Q: The target is Replication factor A protein 3: MSDHQTPRVNASYVSNFTGQNVRIAGKVLQIHGNSATIDAQGTVAIQLDAGTHIKTVGNVVEVIGKVNGDQSIKELFSSDFGPNVELSAIEAVVQATHTYRELFYDAKQ

The starting nanobody, numbered sequentially, is: EVQLVESGGGLVQAGESLRLSCAASGSVLNVDGMGWYRQPPGKQREGVAAIVEPKHHYYAESVKGRFAISKANAKNTVYLQMNSLRPEDTAVYYCKVTTQFVIYWGQGTQVTVSS

Predicted complex (target, then binder):
């Protein structure tokens, strides 16, 4: 079966995906009621799901969700990777993905 | 209105399989995702698997390789195939459908895995 993944983003790319589903990983900064913020090379607000795995400030989480017009993300699924995760590898994938897309996008303008 | 009805739960031995079904009664429009959640005894509800539009599948780490989510568009039905069941999979399993405006939850179906 083909394993197609939702685009990986960080805070810098969220606005490019308004209305679309994205995959974002970051360290949990705050959890307040039905919302949280994560640090994914910038602060991103998450509208939490009732079954969220985003429960521990300081842990690294991954969110699959839909980008709202205000650039917050409505959680569709989440995972908790714990406190000791190397984010540099995730960021390298984000940069490679968006470098290729930017070249392709600009060529079509 | 829209109701989600789960079925397929029960008591099984470790290593066995179960298949859960969740059928929607009525029209569900503007679906962002469909999924399965579980609430183990004495614990909070947690995400197990999801189909996120257009057709991407996501799994909790504890079930990857053992569980598979699928859907039958013609019947408004989502499935969870649960293989190699373990006692820690014991929980009430809920289906969820998330739309642009409303989140629908099923009533839950009990899955019990004995050692």

A: All structures and outcomes here are computed predictions, untested by experiment.

Q: What is the expected effect on binding of glycine 33 to methionine in CDR1, together with glutamine 100 to glutamate in CDR3?

A: The pair is expected to enhance binding and becomes the incumbent. The starting nanobody has no reliable placement on the target, whereas now Met33 rests against target Leu76 and Glu100 grazes target Lys74. The hydrophobic contact plausibly helps, but neither mutation can be credited alone.

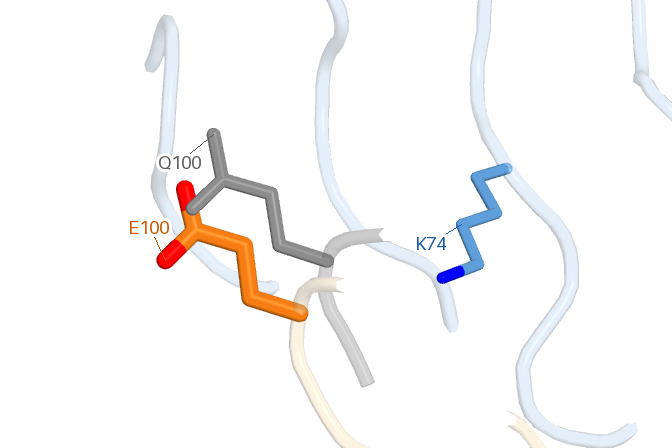
Glutamine 100 to glutamate near target Lys74, with the old side chain gray, the new one orange and the target residue blue. In every panel, a dashed line is a polar contact in that particular model; only those that persist from model to model count as bonds in the text.

Q: Does histidine 56 to glutamate, in CDR2, compromise binding relative to the incumbent?

A: No, it is a predicted improvement, and it is kept. His56 lies against target His4 and Gln5, hydrogen bonding to their backbone and to target Thr6. Glu56 concentrates on Thr6, bonding to both its backbone and its side chain, donors that may suit a carboxylate well. Meanwhile, binder Tyr58 gains a hydrogen bond to target Arg23, and binder Val52 leaves target Asn21.

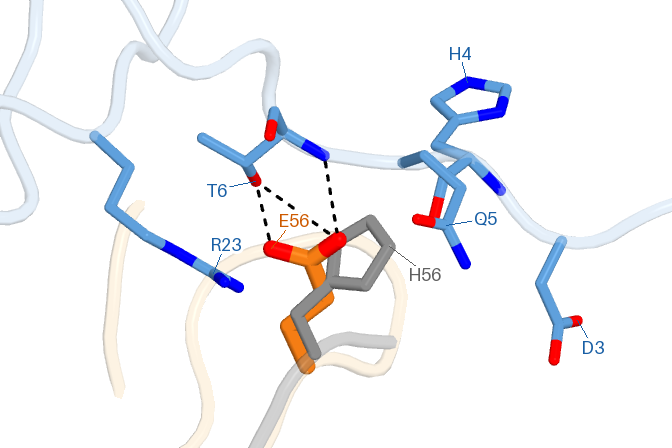
Histidine 56 to glutamate, with target Asp3, His4, Gln5, Thr6 and Arg23.

Q: How does tyrosine 58 to histidine, also in CDR2, compare with the incumbent?

A: It probably matches it in predicted binding, so Tyr58 stays. The smaller ring still meets target Ile64 and Phe77 but gives up the packing and hydrogen bond with target Arg23, suggesting that these are dispensable. Binder Gln44 also loses its hydrogen bond to target Lys55.

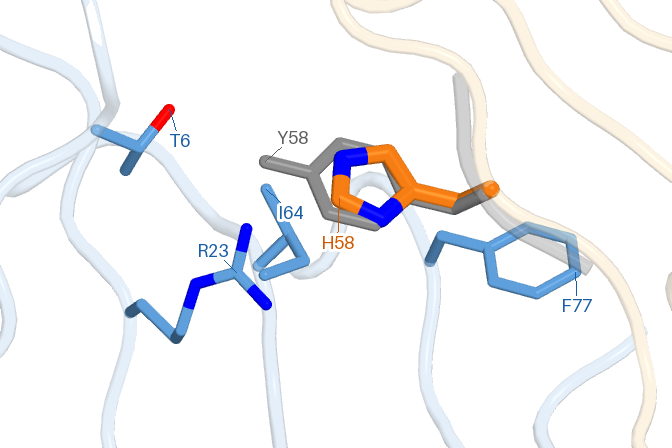
Tyrosine 58 to histidine, with target Thr6, Arg23, Ile64 and Phe77.

Q: Would the threonine 98 to valine variant, in CDR3, bind less well?

A: No, it is predicted to bind about as well, and is not adopted. Thr98 only brushes target Lys74, while the nonpolar valine sits against target Leu76, and binder Tyr37 gains a hydrogen bond to that leucine's backbone. The added contacts bring no evident advantage.

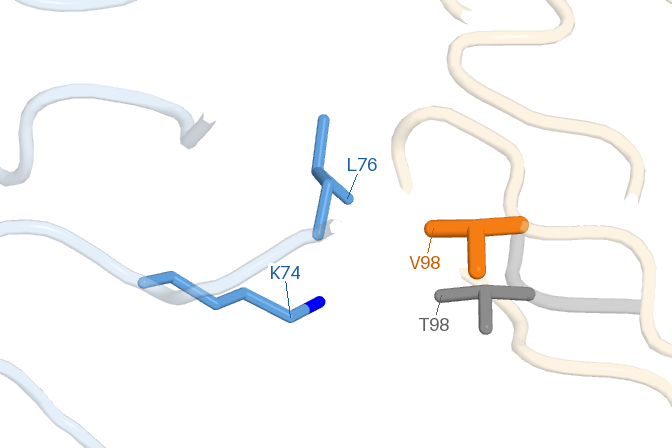
Threonine 98 to valine, with target Lys74 and Leu76.

Q: Is alanine 50 to leucine, in CDR2, predicted to strengthen or weaken binding?

A: It is predicted to weaken it greatly, so Ala50 stays. The alanine's methyl group fits against target Phe77, and with leucine the nanobody has no dependable binding position. There is probably too little room for the larger side chain.

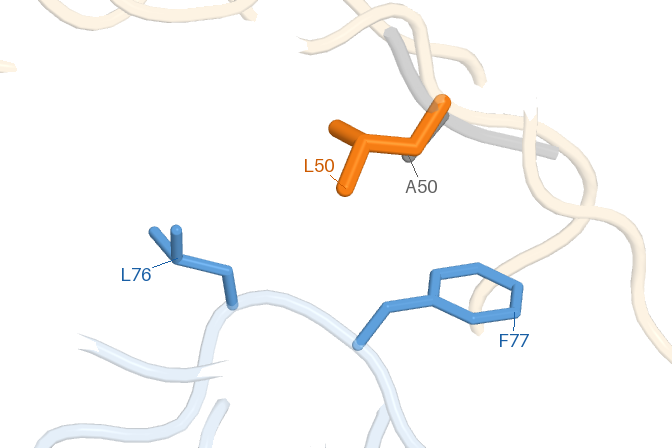
Alanine 50 to leucine, with target Leu76 and Phe77.

Q: What should proline 54 to asparagine, in CDR2, do to binding?

A: It is expected to enhance binding and is carried forward. Neither residue holds a steady target contact, so the benefit may come from freeing the loop of proline's constraint. Binder Tyr37 and Lys55 gain hydrogen bonds to the backbones of target Leu76 and His4, respectively, and binder Glu53 gains one to target Asn21. Binder Val52 loses its packing with target Leu76, and binder Tyr58 its bond to target Arg23.

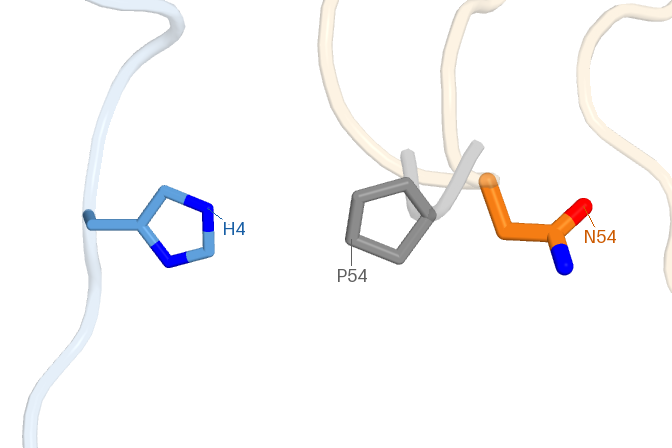
Proline 54 to asparagine, with target His4.

Q: Does valine 52 to leucine, in the same loop, compromise binding?

A: No, modelled binding improves, making this the incumbent. Val52 leans on target Ile64, whereas Leu52 lightly touches target Thr6, Asn21, Ile64 and Leu76. Binder Asn54 now hydrogen bonds to target Thr6 and the His4 backbone, while binder Glu53 and Lys55 lose their recent bonds. Leucine may help by reseating the loop.

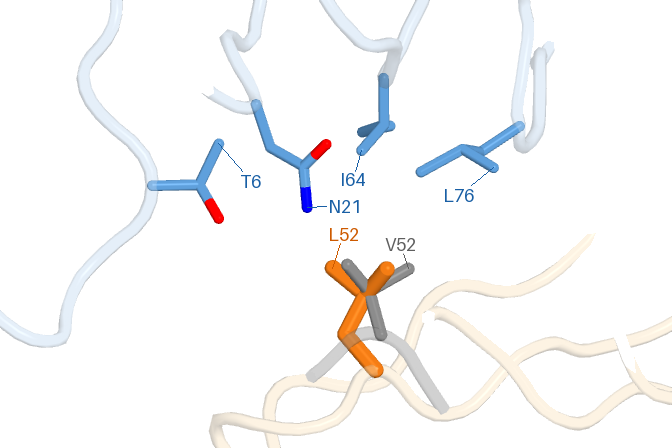
Valine 52 to leucine, with target Thr6, Asn21, Ile64 and Leu76.

Q: How does alanine 50 to threonine, combined with tyrosine 58 to glycine, compare with the incumbent?

A: It is predicted to underperform by a wide margin and is dropped. Thr50 keeps alanine's contact with target Phe77, but Gly58 hardly reaches that ring and loses tyrosine's packing against target Arg23 and Ile64. A new hydrogen bond from the binder's His57 backbone to Arg23 apparently cannot compensate. Lost packing at 58, crowding at 50, or both could be responsible.

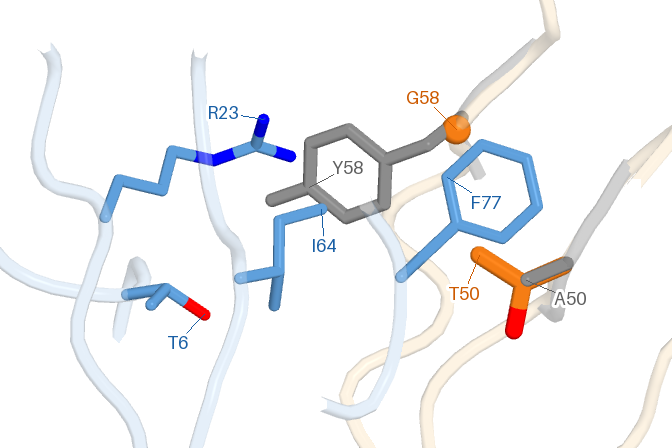
Tyrosine 58 to glycine and alanine 50 to threonine, with target Thr6, Arg23, Ile64 and Phe77.

Q: Would the tyrosine 58 to phenylalanine variant bind less well?

A: No, about as well by prediction, and the incumbent stands. Both rings lie against target Arg23, Ile64 and Phe77, so the tyrosine hydroxyl seems to add little.

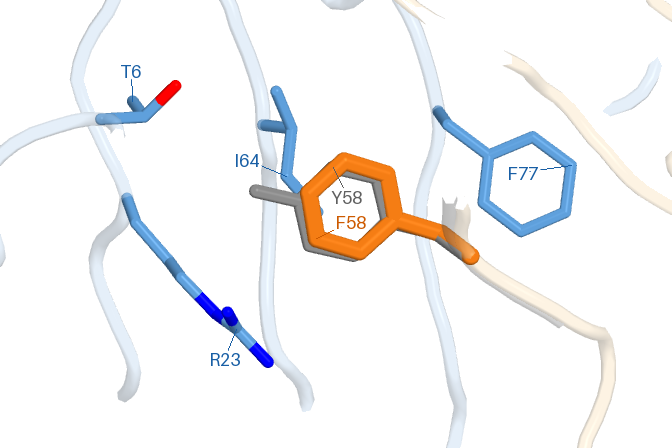
Tyrosine 58 to phenylalanine, with target Thr6, Arg23, Ile64 and Phe77.

Q: Does leucine 52 to phenylalanine, with lysine 96 to asparagine in CDR3, strengthen or weaken predicted binding?

A: The pair is predicted to weaken it sharply, and neither mutation is kept. Phe52 trades leucine's light contacts for packing against target Phe77, the neutral Asn96 loses lysine's salt bridge to target Asp49, and the nanobody shifts on the target. The added bulk and the lost charge are both plausible causes.

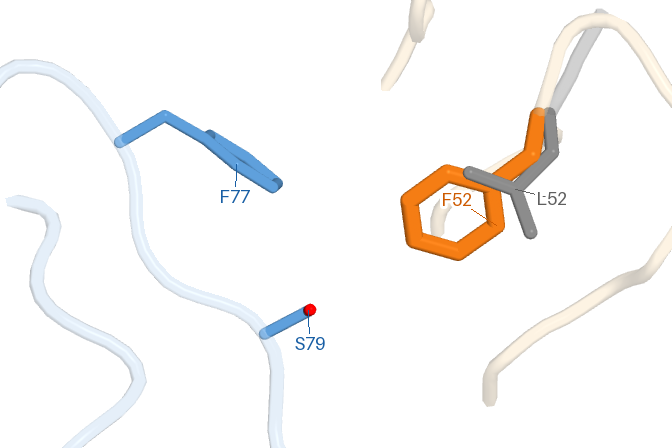
Leucine 52 to phenylalanine, with target Phe77 and Ser79 and the old binder overlaid on the new pose.

Q: What is the expected effect of lysine 96 to arginine?

A: It is expected to enhance binding and joins the incumbent. Both residues form a salt bridge with target Asp49, and binder Tyr37 loses its bond to the target's Leu76 backbone. Arginine's broad guanidinium group may engage the carboxylate better, though the contacts alone do not explain the gain.

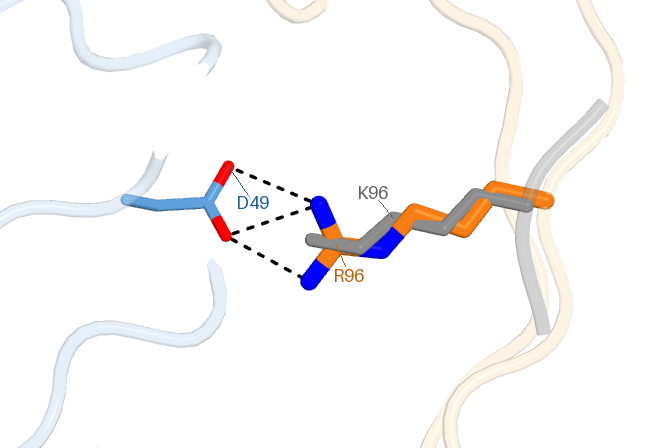
Lysine 96 to arginine, with target Asp49.

Q: Does leucine 52 to asparagine compromise binding?

A: Yes, predicted binding suffers severely, so Leu52 stays. Leucine skims target Thr6, Ile64 and Leu76, but asparagine retains only the touch on Thr6. Binder Asn54 loses its hydrogen bond to that threonine, while binder Tyr58 gains one. A polar amide probably sits poorly beside this hydrophobic patch.

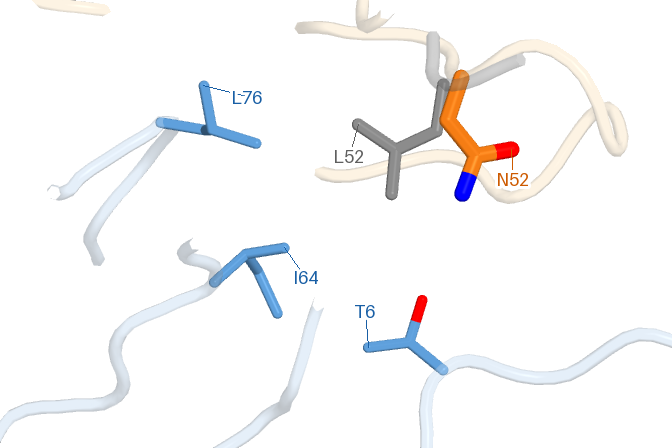
Leucine 52 to asparagine, with target Thr6, Ile64 and Leu76.

Q: How does tyrosine 58 to glutamine, plus glutamate 100 to methionine, fare against the incumbent?

A: It probably underperforms in predicted binding and is set aside. Gln58 still meets target Ile64 and Phe77, and replaces packing against target Arg23 with a hydrogen bond. Neither residue at 100 has a lasting target contact. Binder Met33 and Leu52 gain packing with Phe77 and Ile64, respectively, and binder Glu56 forms a salt bridge with Arg23. These contacts do not explain the decline, and neither mutation can be singled out.

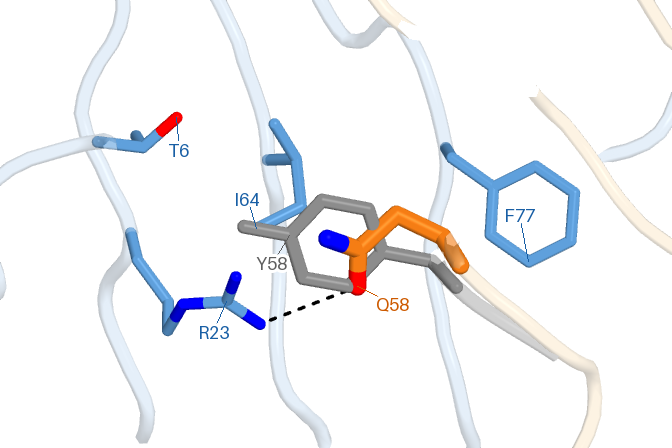
Tyrosine 58 to glutamine, with target Thr6, Arg23, Ile64 and Phe77.

Q: Would glutamate 53 to alanine, in CDR2, make the nanobody bind less well?

A: No, it is expected to bind about as well, leaving the incumbent unchanged. Glu53 rests on target Ser2 and alanine has no steady partner, so that contact appears to matter little.

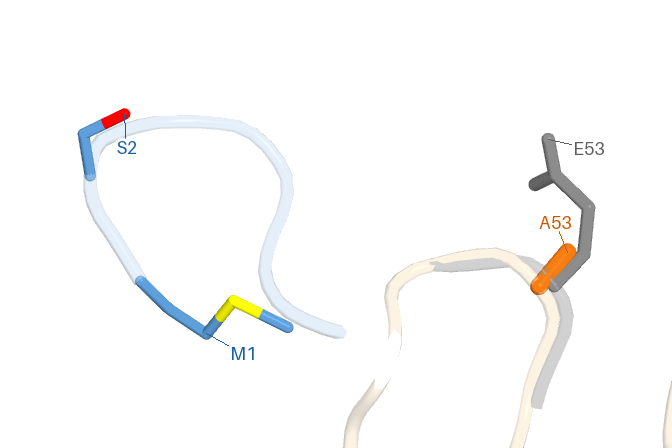
Glutamate 53 to alanine, with target Met1 and Ser2.

Q: Is tyrosine 58 to aspartate predicted to strengthen or weaken binding?

A: Neither; predicted binding stays about the same, and Tyr58 remains. Aspartate keeps contact with target Ile64 and Phe77 and swaps packing against target Arg23 for a salt bridge, but sits near the like-charged target Glu62. Binder Glu56 also pairs with Arg23, while binder Asp32 and Met33 gain packing with target Leu76 and Phe77, respectively. These gains may offset the repulsion and the lost ring.

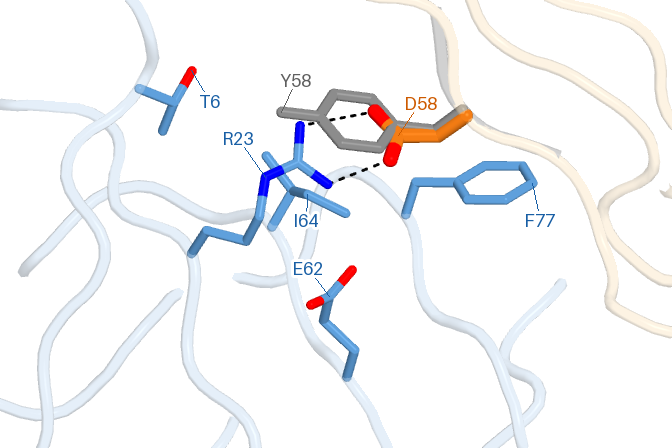
Tyrosine 58 to aspartate, with target Thr6, Arg23, Glu62, Ile64 and Phe77.

Q: What effect is expected from glutamate 53 to aspartate?

A: Essentially none is expected, so Glu53 stays. The shorter acid keeps the charge but loses contact with target Ser2, which again looks dispensable.

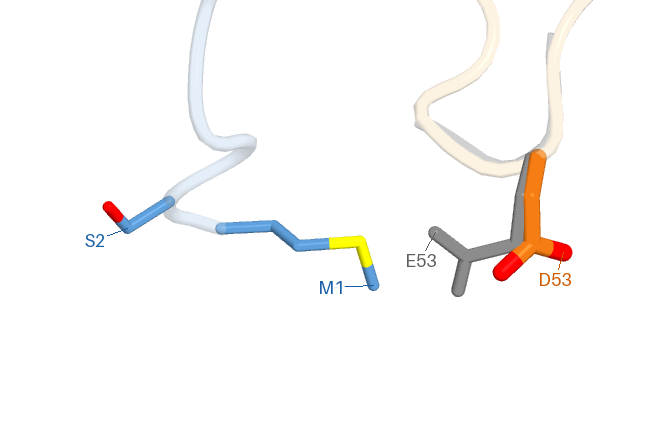
Glutamate 53 to aspartate, with target Met1 and Ser2.

Q: Does asparagine 54 to proline compromise binding relative to the incumbent?

A: Yes, it compromises predicted binding, and Asn54 is retained. Asparagine hydrogen bonds to target Thr6 and the His4 backbone, whereas proline has no polar side chain and makes no steady contact. Both the lost bonds and a stiffer loop may contribute.

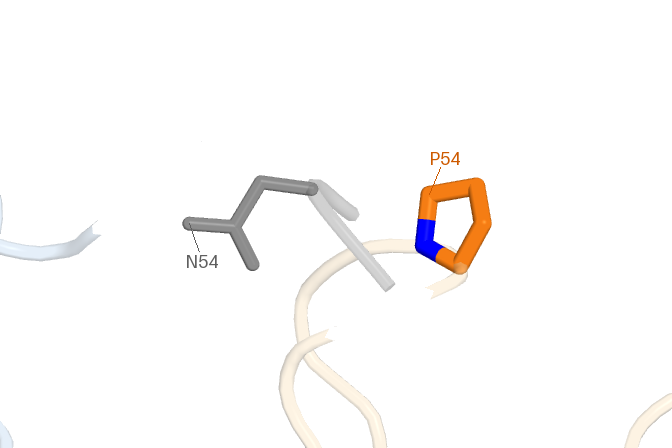
Asparagine 54 to proline, with the old binder overlaid on the new pose.

Q: Which design is best overall?

A: The incumbent, with glycine 33 to methionine, valine 52 to leucine, proline 54 to asparagine, histidine 56 to glutamate, lysine 96 to arginine and glutamine 100 to glutamate. It has a confidently modelled interface and is predicted to bind far better than the start.

Its sequence is: EVQLVESGGGLVQAGESLRLSCAASGSVLNVDMMGWYRQPPGKQREGVAAILENKEHYYAESVKGRFAISKANAKNTVYLQMNSLRPEDTAVYYCRVTTEFVIYWGQGTQVTVSS

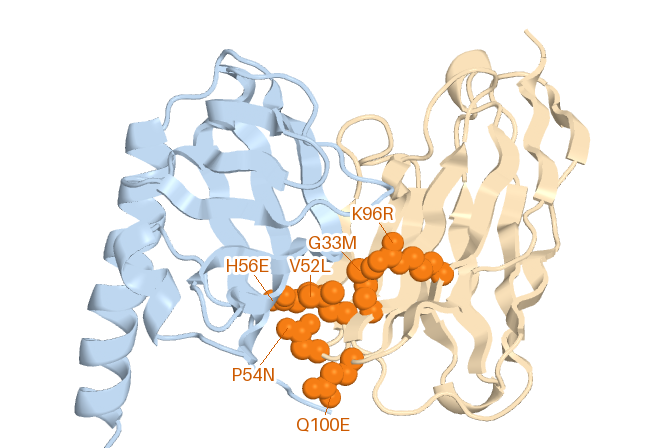
The final complex, with the target pale blue, the binder pale orange and side chains that differ from the start as orange spheres.

Q: What does this target want from a binder?

A: The predictions favor a close hydrophobic fit over the target's strand residues Ile64, Leu76 and Phe77. The binder supplies a small alanine at 50, an aliphatic leucine at 52 and methionine at 33, though the last is never assessed alone. Position 58 seems to need a side chain that reaches Ile64 and Phe77, with tyrosine, phenylalanine, histidine and aspartate serving about equally.

Around that patch, they favor polar partners: binder Asn54 and Glu56 hydrogen bonding to the target's N-terminal loop, and Arg96, in preference to lysine, opposite target Asp49. The model also uses unchanged binder residues, including Asp32 in a salt bridge with target Lys66 and framework Gly47 bonding through its backbone to target Gly51 and His53. Binder positions 53 and 98 tolerate the substitutions tried.

The predictions argue against leucine at binder position 50, asparagine at 52 and proline at 54. They also disfavor three binder pairs whose individual effects remain unresolved: Thr50 with Gly58, Phe52 with Asn96, and Gln58 with Met100.